# Mutational review of an antibody Fv designed against SdhE

The target was the FAD assembly factor SdhE from Hyphomicrobiales: MNDALIIRKKQLLYRANHRGIKEMDIIIGGYADAFIMDMPVDVLDEFEKIMSELDRDLLTWFVGEVEVPAHIKSPLFDTILQHTIDRQKNK

The starting binder was an antibody Fv: VH: QITLKESGPTLVKPTQTLTLTCTFSGFSLRLFFIYISWIRQPPGKALEWLASINADDKKDYNPSLKSRLTVTKDTSKNQVVLTMTNMDPVDTATYYCARGLESGLDYWGQGTLVTVSS VL: DIQMTQSPSSLSTSVGDRVTITCRASQDISDDLAWYQQKPGKAPKLLIYDATDLQSGVASRFSGSGSGTDFTFTISSLQPEDVATYFCQQNYDDLFTFGQGTKLEIK

In silico complex, binder last:
């Protein structure tokens, strides 16, 4: 992994854990803590796209209040949600 | 659109058990930081938290009342049920259910007045 | 048990005035404090969470400050629609204690 990619992953990890609401630290930060260092570049691009949405909008999608919009709807979004669900079941 | 609604008896006799149901819609109780809380308010008085239950079935009770309270959920029906035993006239209050997140109780039901009287 | 002590218990002031309400916790609760507004006959409405953060859709004249044990709720310029009772609530432990409330009126 080159130095530029390591720097990008560390910057995104920081952003993932410094959200505007605690719920997004839990969901986005928790997923990044577990997986960001192992993400290939294409997954990292998609993760950055998802986490760049407004935290209030992300919250409404993750809790099922609002249908996930087409530009965010993805296997990665579902995987982030399922990881958060699964993490709580194993406590 | 998120809604919560309390249902159950409006009149209960002293010593009887109160059972209230909170029916909610517009969100899923599927993440551990989402919870349903029960809060009551005697007429003209302060809010009093009673109990909470989250998606993982973690239950928390007001310590001063915990021997009288039980909270359960049925996620297939989007319902949370509060049971309070040995009702007394001092328990006369409006009872609310509310959704909680880490940010606090952001959606509340309209409340139901429960009167405890002979 | 964490106890929340709110003051004053009631307050009467004029439109346009600055309103300050305080809430004191019996122990350090970090920033785990919320402020609610309750109009007569209505359920409470969340205004501020985590001591300082404004809930979505809440007017910017409302603000909160403090951490630890001492918290302040402020209305920068009182409006007629702000007549209500205001409650603080700790959510530091899983036992969510409310303050006694502050009744706000316009004279």
């Amino acid at each position: 992994m080159n130095d530029a990619l390591i720097i990008r992953k560390k910057q995104l990890l920081y952003r993932a854990n410094h959200r505007g609401i605690k719920e997004m630290d839990i969901i986005i930060g928790g997923y990044a803590d577990a997986f960001i260092m192992d993400m290939p570049v294409d997954v990292l691009d998609e993760f950055e796209k998802i986490m760049s949405e407004l935290d209030r909008d992300l919250l409404t999608w993750f809790v099922g209040e609002v249908e996930v919009p087409a530009h965010i709807k993805s296997p990665l979004f579902d995987t982030i949600l399922q990881h958060t669900i699964d993490r709580q079941k194993n406590k | 659109q998120i809604t919560l609604k309390e249902s159950g008896p409006t009149l209960v006799k002293p010593t009887q058990t109160l059972t209230l149901t909170c029916t909610f819609s517009g969100f899923s109780l599927r993440l551990f930081f989402i919870y349903i809380s029960w809060i009551r308010q005697p007429p003209g008085k302060a809010l009093e938290w009673l109990a909470s239950i989250n998606a993982d079935d973690k239950k928390d009770y007001n310590p001063s009342l915990k021997s009288r309270l039980t909270v359960t959920k049925d996620t297939s029906k989007n319902q949370v049920v509060l049971t309070m035993t040995n009702m007394d006239p001092v328990d006369t209050a409006t009872y609310y259910c509310a959704r909680g997140l880490e940010s606090g109780l952001d959606y509340w039901g309209q409340g139901t007045l429960v009167t405890v009287s002979s | 048990d964490i106890q929340m002590t709110q003051s004053p218990s009631s307050l009467s002031t004029s439109v346009g005035d600055r309103v300050t309400i305080t809430c004191r916790a019996s122990q350090d609760i970090s920033d785990d404090l919320a402020w609610y507004q309750q109009k007569p006959g209505k359920a409470p409405k969340l205004l501020i969470y985590d001591a300082t953060d404004l809930q979505s859709g809440v007017a910017s004249r409302f603000s909160g400050s403090g951490s630890g044990t001492d918290f302040t709720f402020t209305i920068s310029s009182l409006q007629p629609e702000d007549v209500a009772t205001y409650f603080c609530q700790q959510n530091y432990d899983d036992l969510f204690t409310f303050g006694q409330g502050t009744k706000l009126e316009i004279k």

Nothing here was measured: the structures and the effects of the mutations were all computed predictions. Numbering is sequential along each chain. Binder residues carry the label VH or VL, and unlabelled residues belong to SdhE.

The site comprised a helical stretch bearing Lys22, Glu23, Ile26 and Ile27, a second running from Leu59 through Val63 into a loop at Gly64 and Glu65, and the region from Leu81 onward. In the starting model, CDR-H1 reached across all three with VH Arg30, VH Leu31, VH Phe32, VH Phe33 and VH Ile34. CDR-H3 lay against Leu59 and the first helical stretch, while VL Asp31, VL Asp32 and VL Asp50 formed salt bridges with Lys22.

## VH L31G

VH L31G, in CDR-H1, was predicted to be strongly unfavorable for binding SdhE. The leucine had rested against Phe62, Leu81 and Thr84, and the mutant could not be placed reliably on the target. Glycine has no side chain to cover this largely nonpolar patch, and it may also have loosened the loop. The starting design remained the running best.

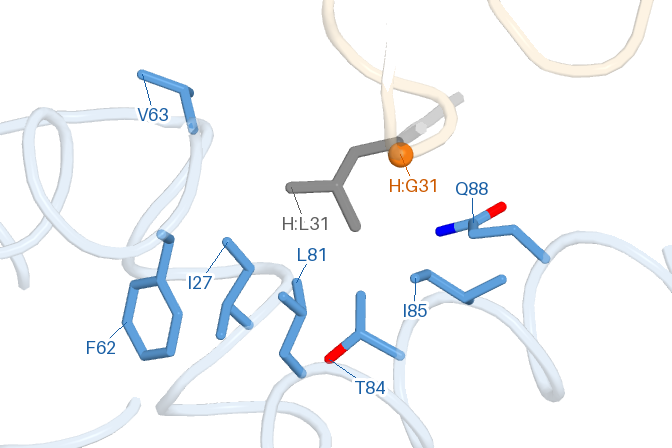
VH L31G near SdhE Phe62, Leu81 and Thr84, with the old side chain in gray, the new residue in orange and the target's residues in blue. These views use one predicted model apiece and draw its polar contacts as dashes; a bond that most other predictions lack is treated as absent in the text.

## VH E102V

With VH E102V, in CDR-H3, the Fv was predicted to bind more tightly, and this mutant became the running best. The glutamate had lain against Lys22, Glu23 and Ile26. Valine gave up Ile26 but kept the other contacts, including a hydrogen bond from its backbone to Glu23. Since it gained no new partner, the likely benefit was that a nonpolar side chain costs less to remove from water than a polar one.

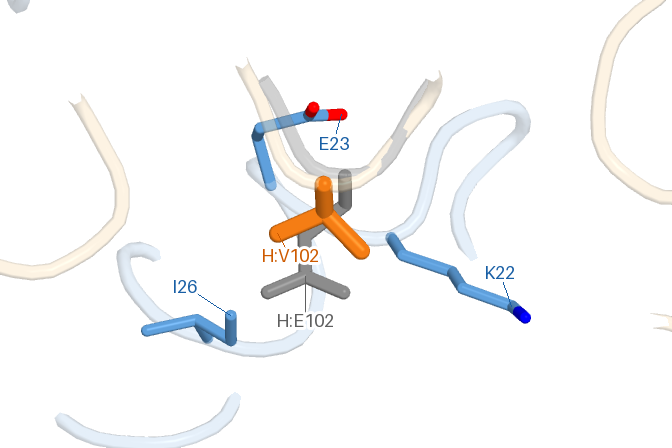
VH E102V beside SdhE Lys22, Glu23 and Ile26.

## VH F32S/VH S103K

The computed affinity of VH F32S/VH S103K was roughly maintained, and neither mutation was kept. In CDR-H1, serine lost the phenylalanine's packing against Ile26 but hydrogen-bonded to Gln88. In CDR-H3, lysine preserved the backbone hydrogen bond to Glu23. Nearby, VH Phe33 reached Leu59 and VH Leu101 left Glu23. The gains may have offset the losses, although the two mutations could not be judged separately.

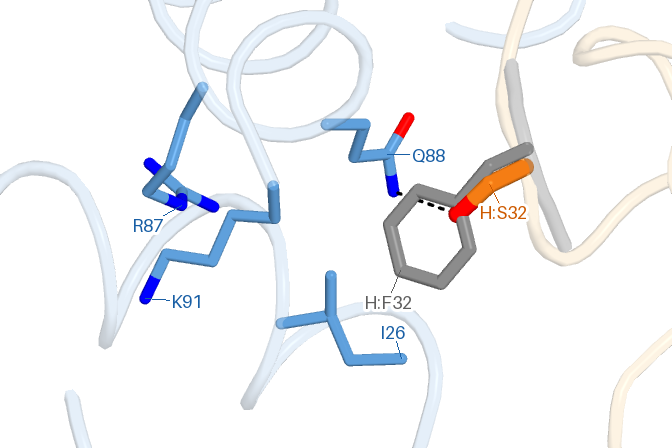
VH F32S with SdhE Ile26, Arg87, Gln88 and Lys91.

## VH R30K/VH F33N

The CDR-H1 pair VH R30K/VH F33N was predicted to weaken binding greatly and was discarded. The arginine had hydrogen-bonded to the backbone of Trp61 and Phe62 and leaned on Leu81, while the phenylalanine had covered Glu23, Ile26 and Ile27. No dependable binding mode emerged for the mutant. Lysine lacks arginine's broad hydrogen-bonding head, and asparagine is a poor partner for isoleucines, so either mutation could have been responsible.

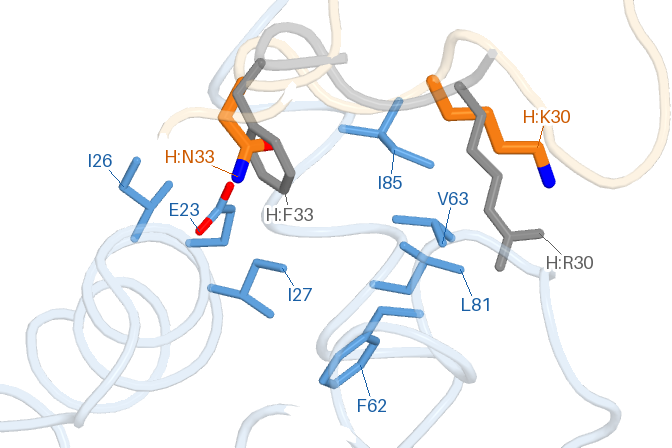
VH R30K/VH F33N among SdhE Glu23, Ile26, Ile27, Phe62 and Leu81.

## VH F32W/VL Y49L

Against SdhE, VH F32W/VL Y49L made for a better predicted binder, and both mutations joined the running best. Tryptophan retained the phenylalanine's contacts with Ile26 and Gln88 and extended to Lys89. In the VL framework, the tyrosine had touched Ile21, whereas leucine found no consistent partner. VH Ser103 also lost its backbone hydrogen bond to Glu23. The larger ring was a plausible source of the gain, but neither mutation was tested alone.

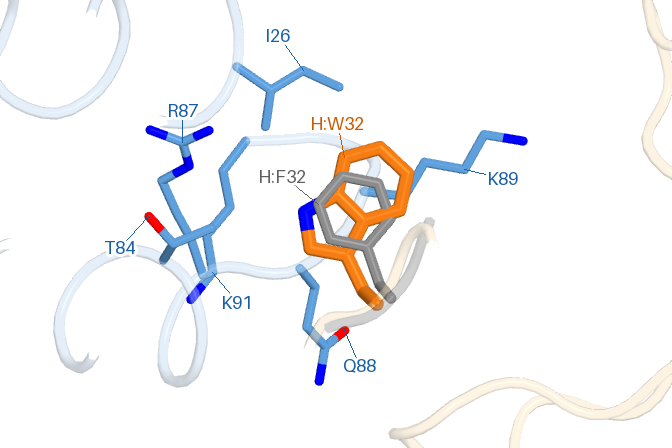
VH F32W near SdhE Ile26, Gln88 and Lys89.

## VH V102E

The reversion VH V102E was computed to be highly unfavorable, so valine stayed. Glutamate kept the backbone hydrogen bond to Glu23 and the contact with Lys22, but packed against Ile26 in place of Glu23. That modest shift hardly explained so large a loss. More probably, a partly buried carboxylate was costly here, particularly beside the acidic Glu23.

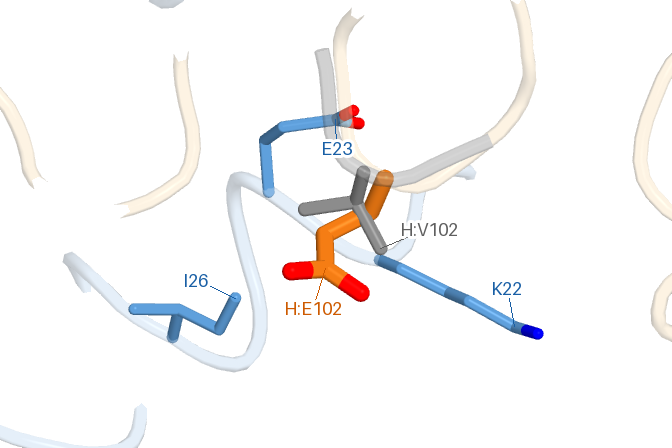
VH V102E beside SdhE Lys22, Glu23 and Ile26.

## VH F27W/VL D94F

With VH F27W/VL D94F, the Fv was expected to bind much like the running best, which was retained. In CDR-H1, the phenylalanine had only grazed Val63, Gly64 and Glu65, and tryptophan settled against Val63. In CDR-L3, the aspartate's salt bridge with Lys89 gave way to phenylalanine packing on Lys91. Added packing may have balanced the lost charge pair, or both changes may have mattered little.

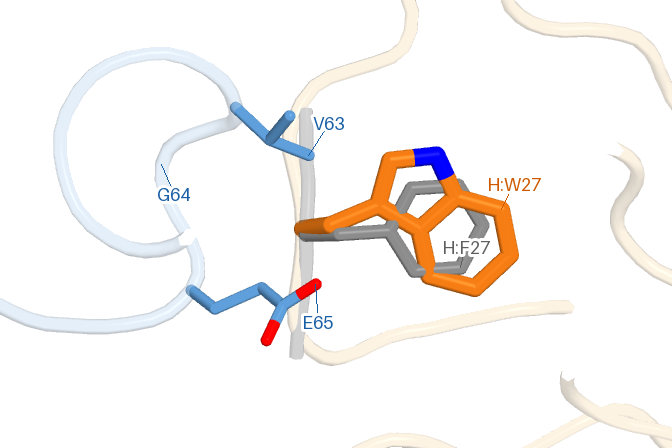
VH F27W with SdhE Val63, Gly64 and Glu65.

## VH W32P

The modelled affinity of VH W32P decreased, and the mutant was dropped. Proline still touched Gln88 but lost the tryptophan's reach to Ile26 and Lys89. The salt bridge from VH Arg99, in CDR-H3, to Glu65 also disappeared. Because a small serine had been tolerated here in a double mutant, proline's backbone restriction may have contributed alongside the lost surface.

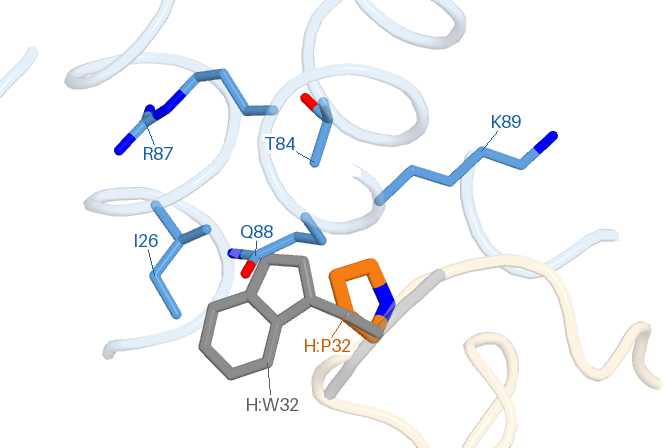
VH W32P near SdhE Ile26, Gln88 and Lys89.

## VH V102N

VH V102N was predicted to weaken binding sharply and was not kept. Asparagine only brushed Lys22 and Glu23, without valine's packing or its backbone hydrogen bond. VH Asp56, in CDR-H2, gained a hydrogen bond to Gln88, while VH Arg99 lost its salt bridge with Glu65. A neutral amide had now fared badly too, suggesting that valine's advantage lay in its nonpolar shape as well as its lack of charge.

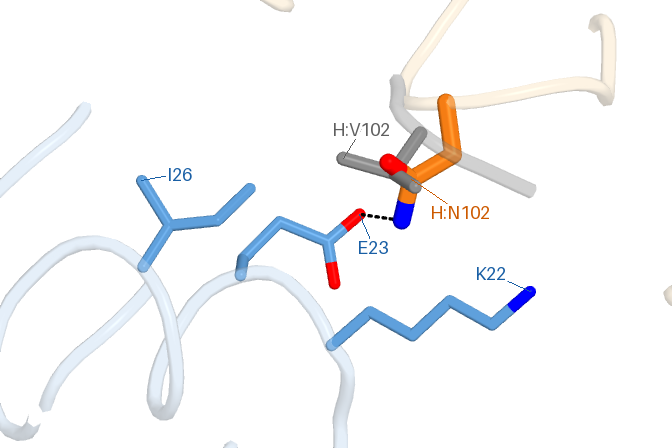
VH V102N beside SdhE Lys22, Glu23 and Ile26.

## VH W32P/VL D94N

VH W32P/VL D94N made for a worse binder in the model, and the running best stood. Proline lay against Thr84 and Gln88, having lost Ile26 and Lys89. The neutral asparagine gave up the aspartate's salt bridge with Lys89 and made no lasting contact, and VH Arg99 again parted from Glu65. Proline alone had caused a similar setback, so the cost of VL D94N remained unclear.

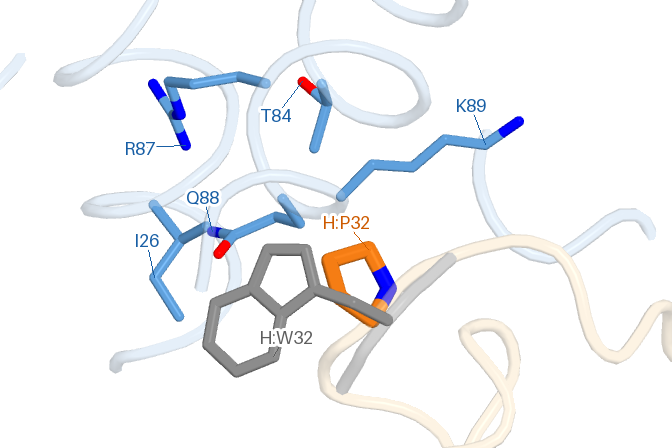
VH W32P with SdhE Ile26, Thr84, Gln88 and Lys89.

## VH W32F/VH V102E

The double reversion VH W32F/VH V102E was very unfavorable in the prediction and was set aside. Phenylalanine kept Ile26 and Gln88 but lost Lys89, and both its backbone and VH Asp56 formed hydrogen bonds to Gln88. Glutamate had the same partners as valine, so the contacts explained little. VH V102E alone had produced a large loss and could have accounted for this one.

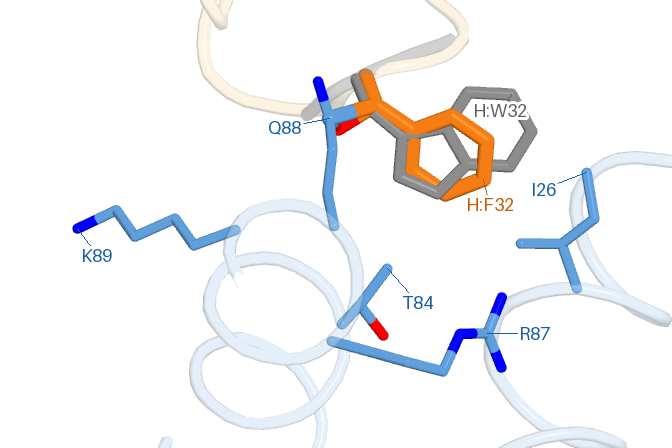
VH W32F near SdhE Ile26, Gln88 and Lys89.

## VL D32E

With VL D32E, in CDR-L1, the Fv was predicted to bind about as tightly as the running best, and aspartate was retained. The longer glutamate gave up the salt bridge with Lys22 and made only glancing contact. This bridge appeared dispensable, perhaps because VL Asp31 and VL Asp50 also paired with that lysine.

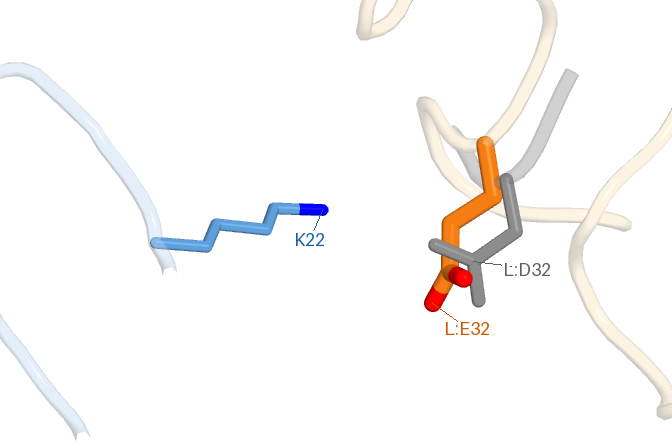
VL D32E beside SdhE Lys22.

## VH I34P

The predicted affinity of VH I34P fell steeply, and isoleucine stayed in CDR-H1. Proline touched Val63 as isoleucine had, but its neighbors shifted. VH Arg30 lost Leu81 and its hydrogen bond to the Trp61 backbone, and both it and VH Phe33 picked up Val63. VH Leu101 came away from Leu59. Proline probably reshaped the loop, disturbing contacts well beyond its own.

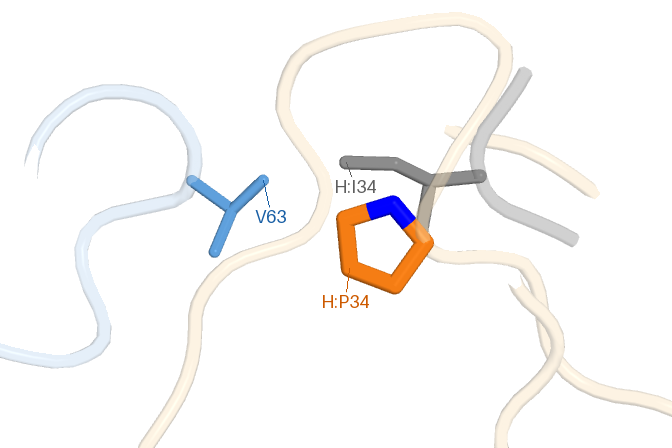
VH I34P beside SdhE Val63.

## VH L31K

VH L31K was predicted to weaken binding severely and was rejected. In the running best, the leucine had nestled among Phe62, Leu81, Thr84 and Ile85, whereas the mutant's position on SdhE was uncertain. Together with the glycine result, this suggested that the patch needed nonpolar bulk, and that lysine's long chain could not compensate for burying its charge.

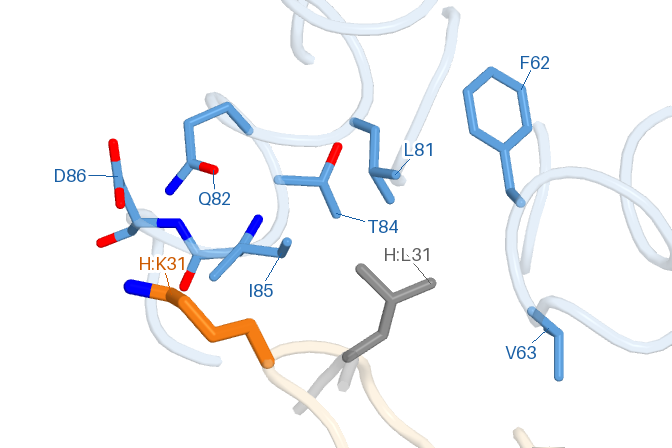
VH L31K, laid onto the earlier design's pose, with SdhE Phe62, Leu81, Thr84 and Ile85.

## VH S28L

Against SdhE, VH S28L made for a better modelled binder and became the running best. The serine, in CDR-H1, had formed a backbone-to-backbone hydrogen bond with Val63. Leucine preserved it and added packing on Gly64, while neighboring VH Phe27 closed onto Val63. Glycine leaves the target's backbone exposed, and covering it with a larger nonpolar side chain plausibly seated this end of the loop more firmly.

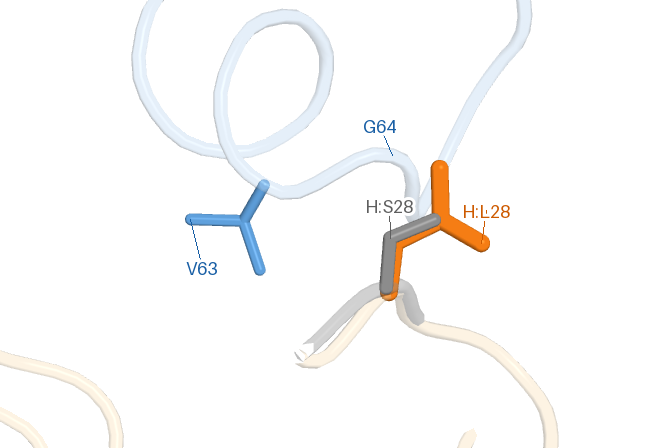
VH S28L with SdhE Val63 and Gly64.

## VH L31M/VH F33Y

VH L31M/VH F33Y was computed to be strongly unfavorable and was not carried forward. Methionine kept Phe62, Leu81 and Thr84 but lost the leucine's contact with Ile85. Tyrosine, like phenylalanine, covered Glu23, Ile26 and Ile27, and VH Phe27 slipped off Val63. These small changes did not fully explain the loss. Methionine's flexibility or a poorly accommodated tyrosine hydroxyl could have been responsible.

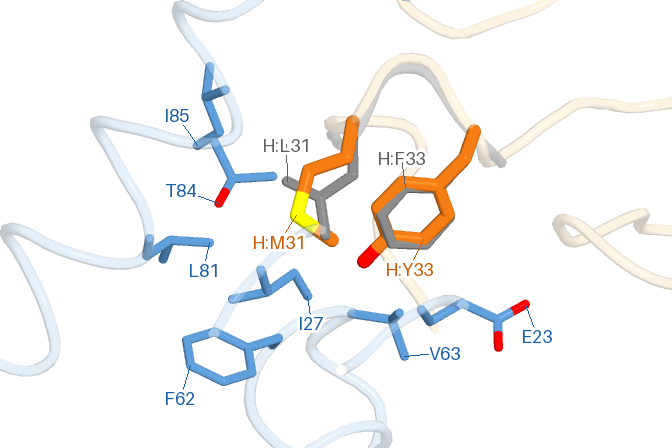
VH L31M/VH F33Y among SdhE Glu23, Ile27, Phe62, Leu81, Thr84 and Ile85.

## VH L101V

With VH L101V, in CDR-H3, the Fv was expected to bind more loosely, so leucine was kept. It had spanned Glu23 and Leu59, whereas valine reached only Glu23. The packing of VH Phe27 on Val63 and the salt bridge from VH Arg99 to Glu65 were also lost. Valine was probably too short to bridge the two helical stretches.

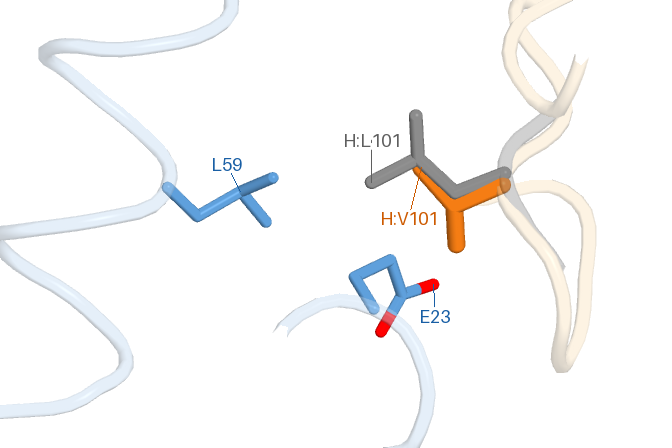
VH L101V with SdhE Glu23 and Leu59.

## VH F27E

The computed affinity of VH F27E decreased greatly, and the mutant was discarded. Glutamate scarcely reached Val63, on which the ring had rested. VH Leu28 lost its hold on Val63 and Gly64, and VH Arg30 traded its hydrogen bond to Trp61 for packing on Val63. VH Tyr107 gained a hydrogen bond to Glu65, but the like-charged VH Asp106 also came close to that residue. The ring may have supported the shape of CDR-H1 in a way that an acid could not.

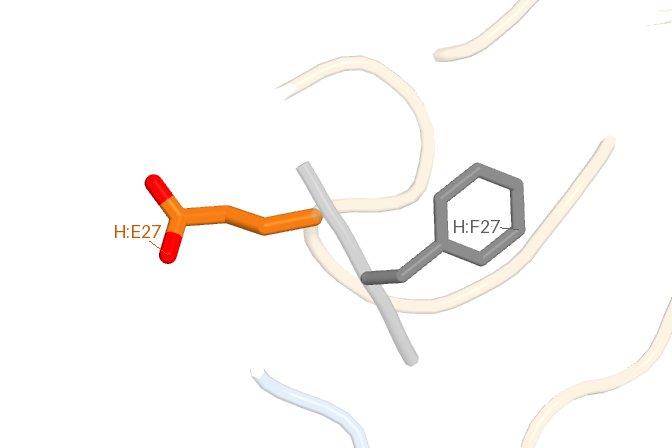
VH F27E, with the old binder laid onto the new pose and no SdhE residue near enough to be drawn.

## The final design

The best design overall carried VH S28L/VH F32W/VH E102V/VL Y49L and was predicted to bind far better than the starting Fv, with a confidently modelled interface.

Its sequence was: VH: QITLKESGPTLVKPTQTLTLTCTFSGFLLRLWFIYISWIRQPPGKALEWLASINADDKKDYNPSLKSRLTVTKDTSKNQVVLTMTNMDPVDTATYYCARGLVSGLDYWGQGTLVTVSS VL: DIQMTQSPSSLSTSVGDRVTITCRASQDISDDLAWYQQKPGKAPKLLILDATDLQSGVASRFSGSGSGTDFTFTISSLQPEDVATYFCQQNYDDLFTFGQGTKLEIK

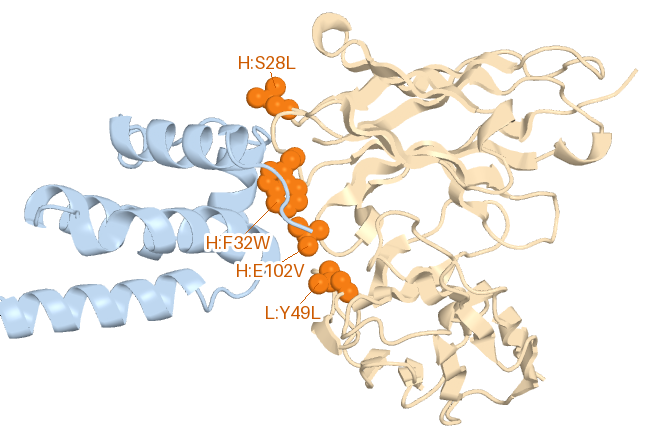
The final complex, with SdhE in pale blue, the Fv in pale orange and the side chains that differ from the start as orange spheres.

## What the predictions favored

CDR-H1 carried much of the interface. The predictions favored leucine at VH 31, against Phe62, Leu81, Thr84 and Ile85, along with an aromatic ring at VH 27 beside Val63 and leucine at VH 28 over Gly64. Isoleucine suited VH 34, also against Val63. They further favored arginine at VH 30 for the backbone of Trp61 and Phe62, tryptophan at VH 32 between Ile26 and Lys89, and phenylalanine at VH 33 over Ile26 and Ile27, although these three preferences rested largely on double mutants.

In CDR-H3, the models preferred a leucine long enough to reach Leu59 at VH 101 and a compact, nonpolar valine against Lys22 and Glu23 at VH 102. Charge pairs surrounded this core, with VL aspartates facing Lys22 and Lys89 and VH Arg99 facing Glu65. The bridge from VL Asp32 could be lost at little predicted cost. The one from VH Arg99 vanished in several poorer mutants but was never tested directly.

The predictions argued against glycine or lysine at VH 31, an acid at VH 27, polar side chains at VH 102, a shorter side chain at VH 101, and proline at VH 32 or VH 34. Even conservative mutations at VH 31 and VH 33 were costly when made together, so the site appeared to reward close shape matching as well as nonpolar character.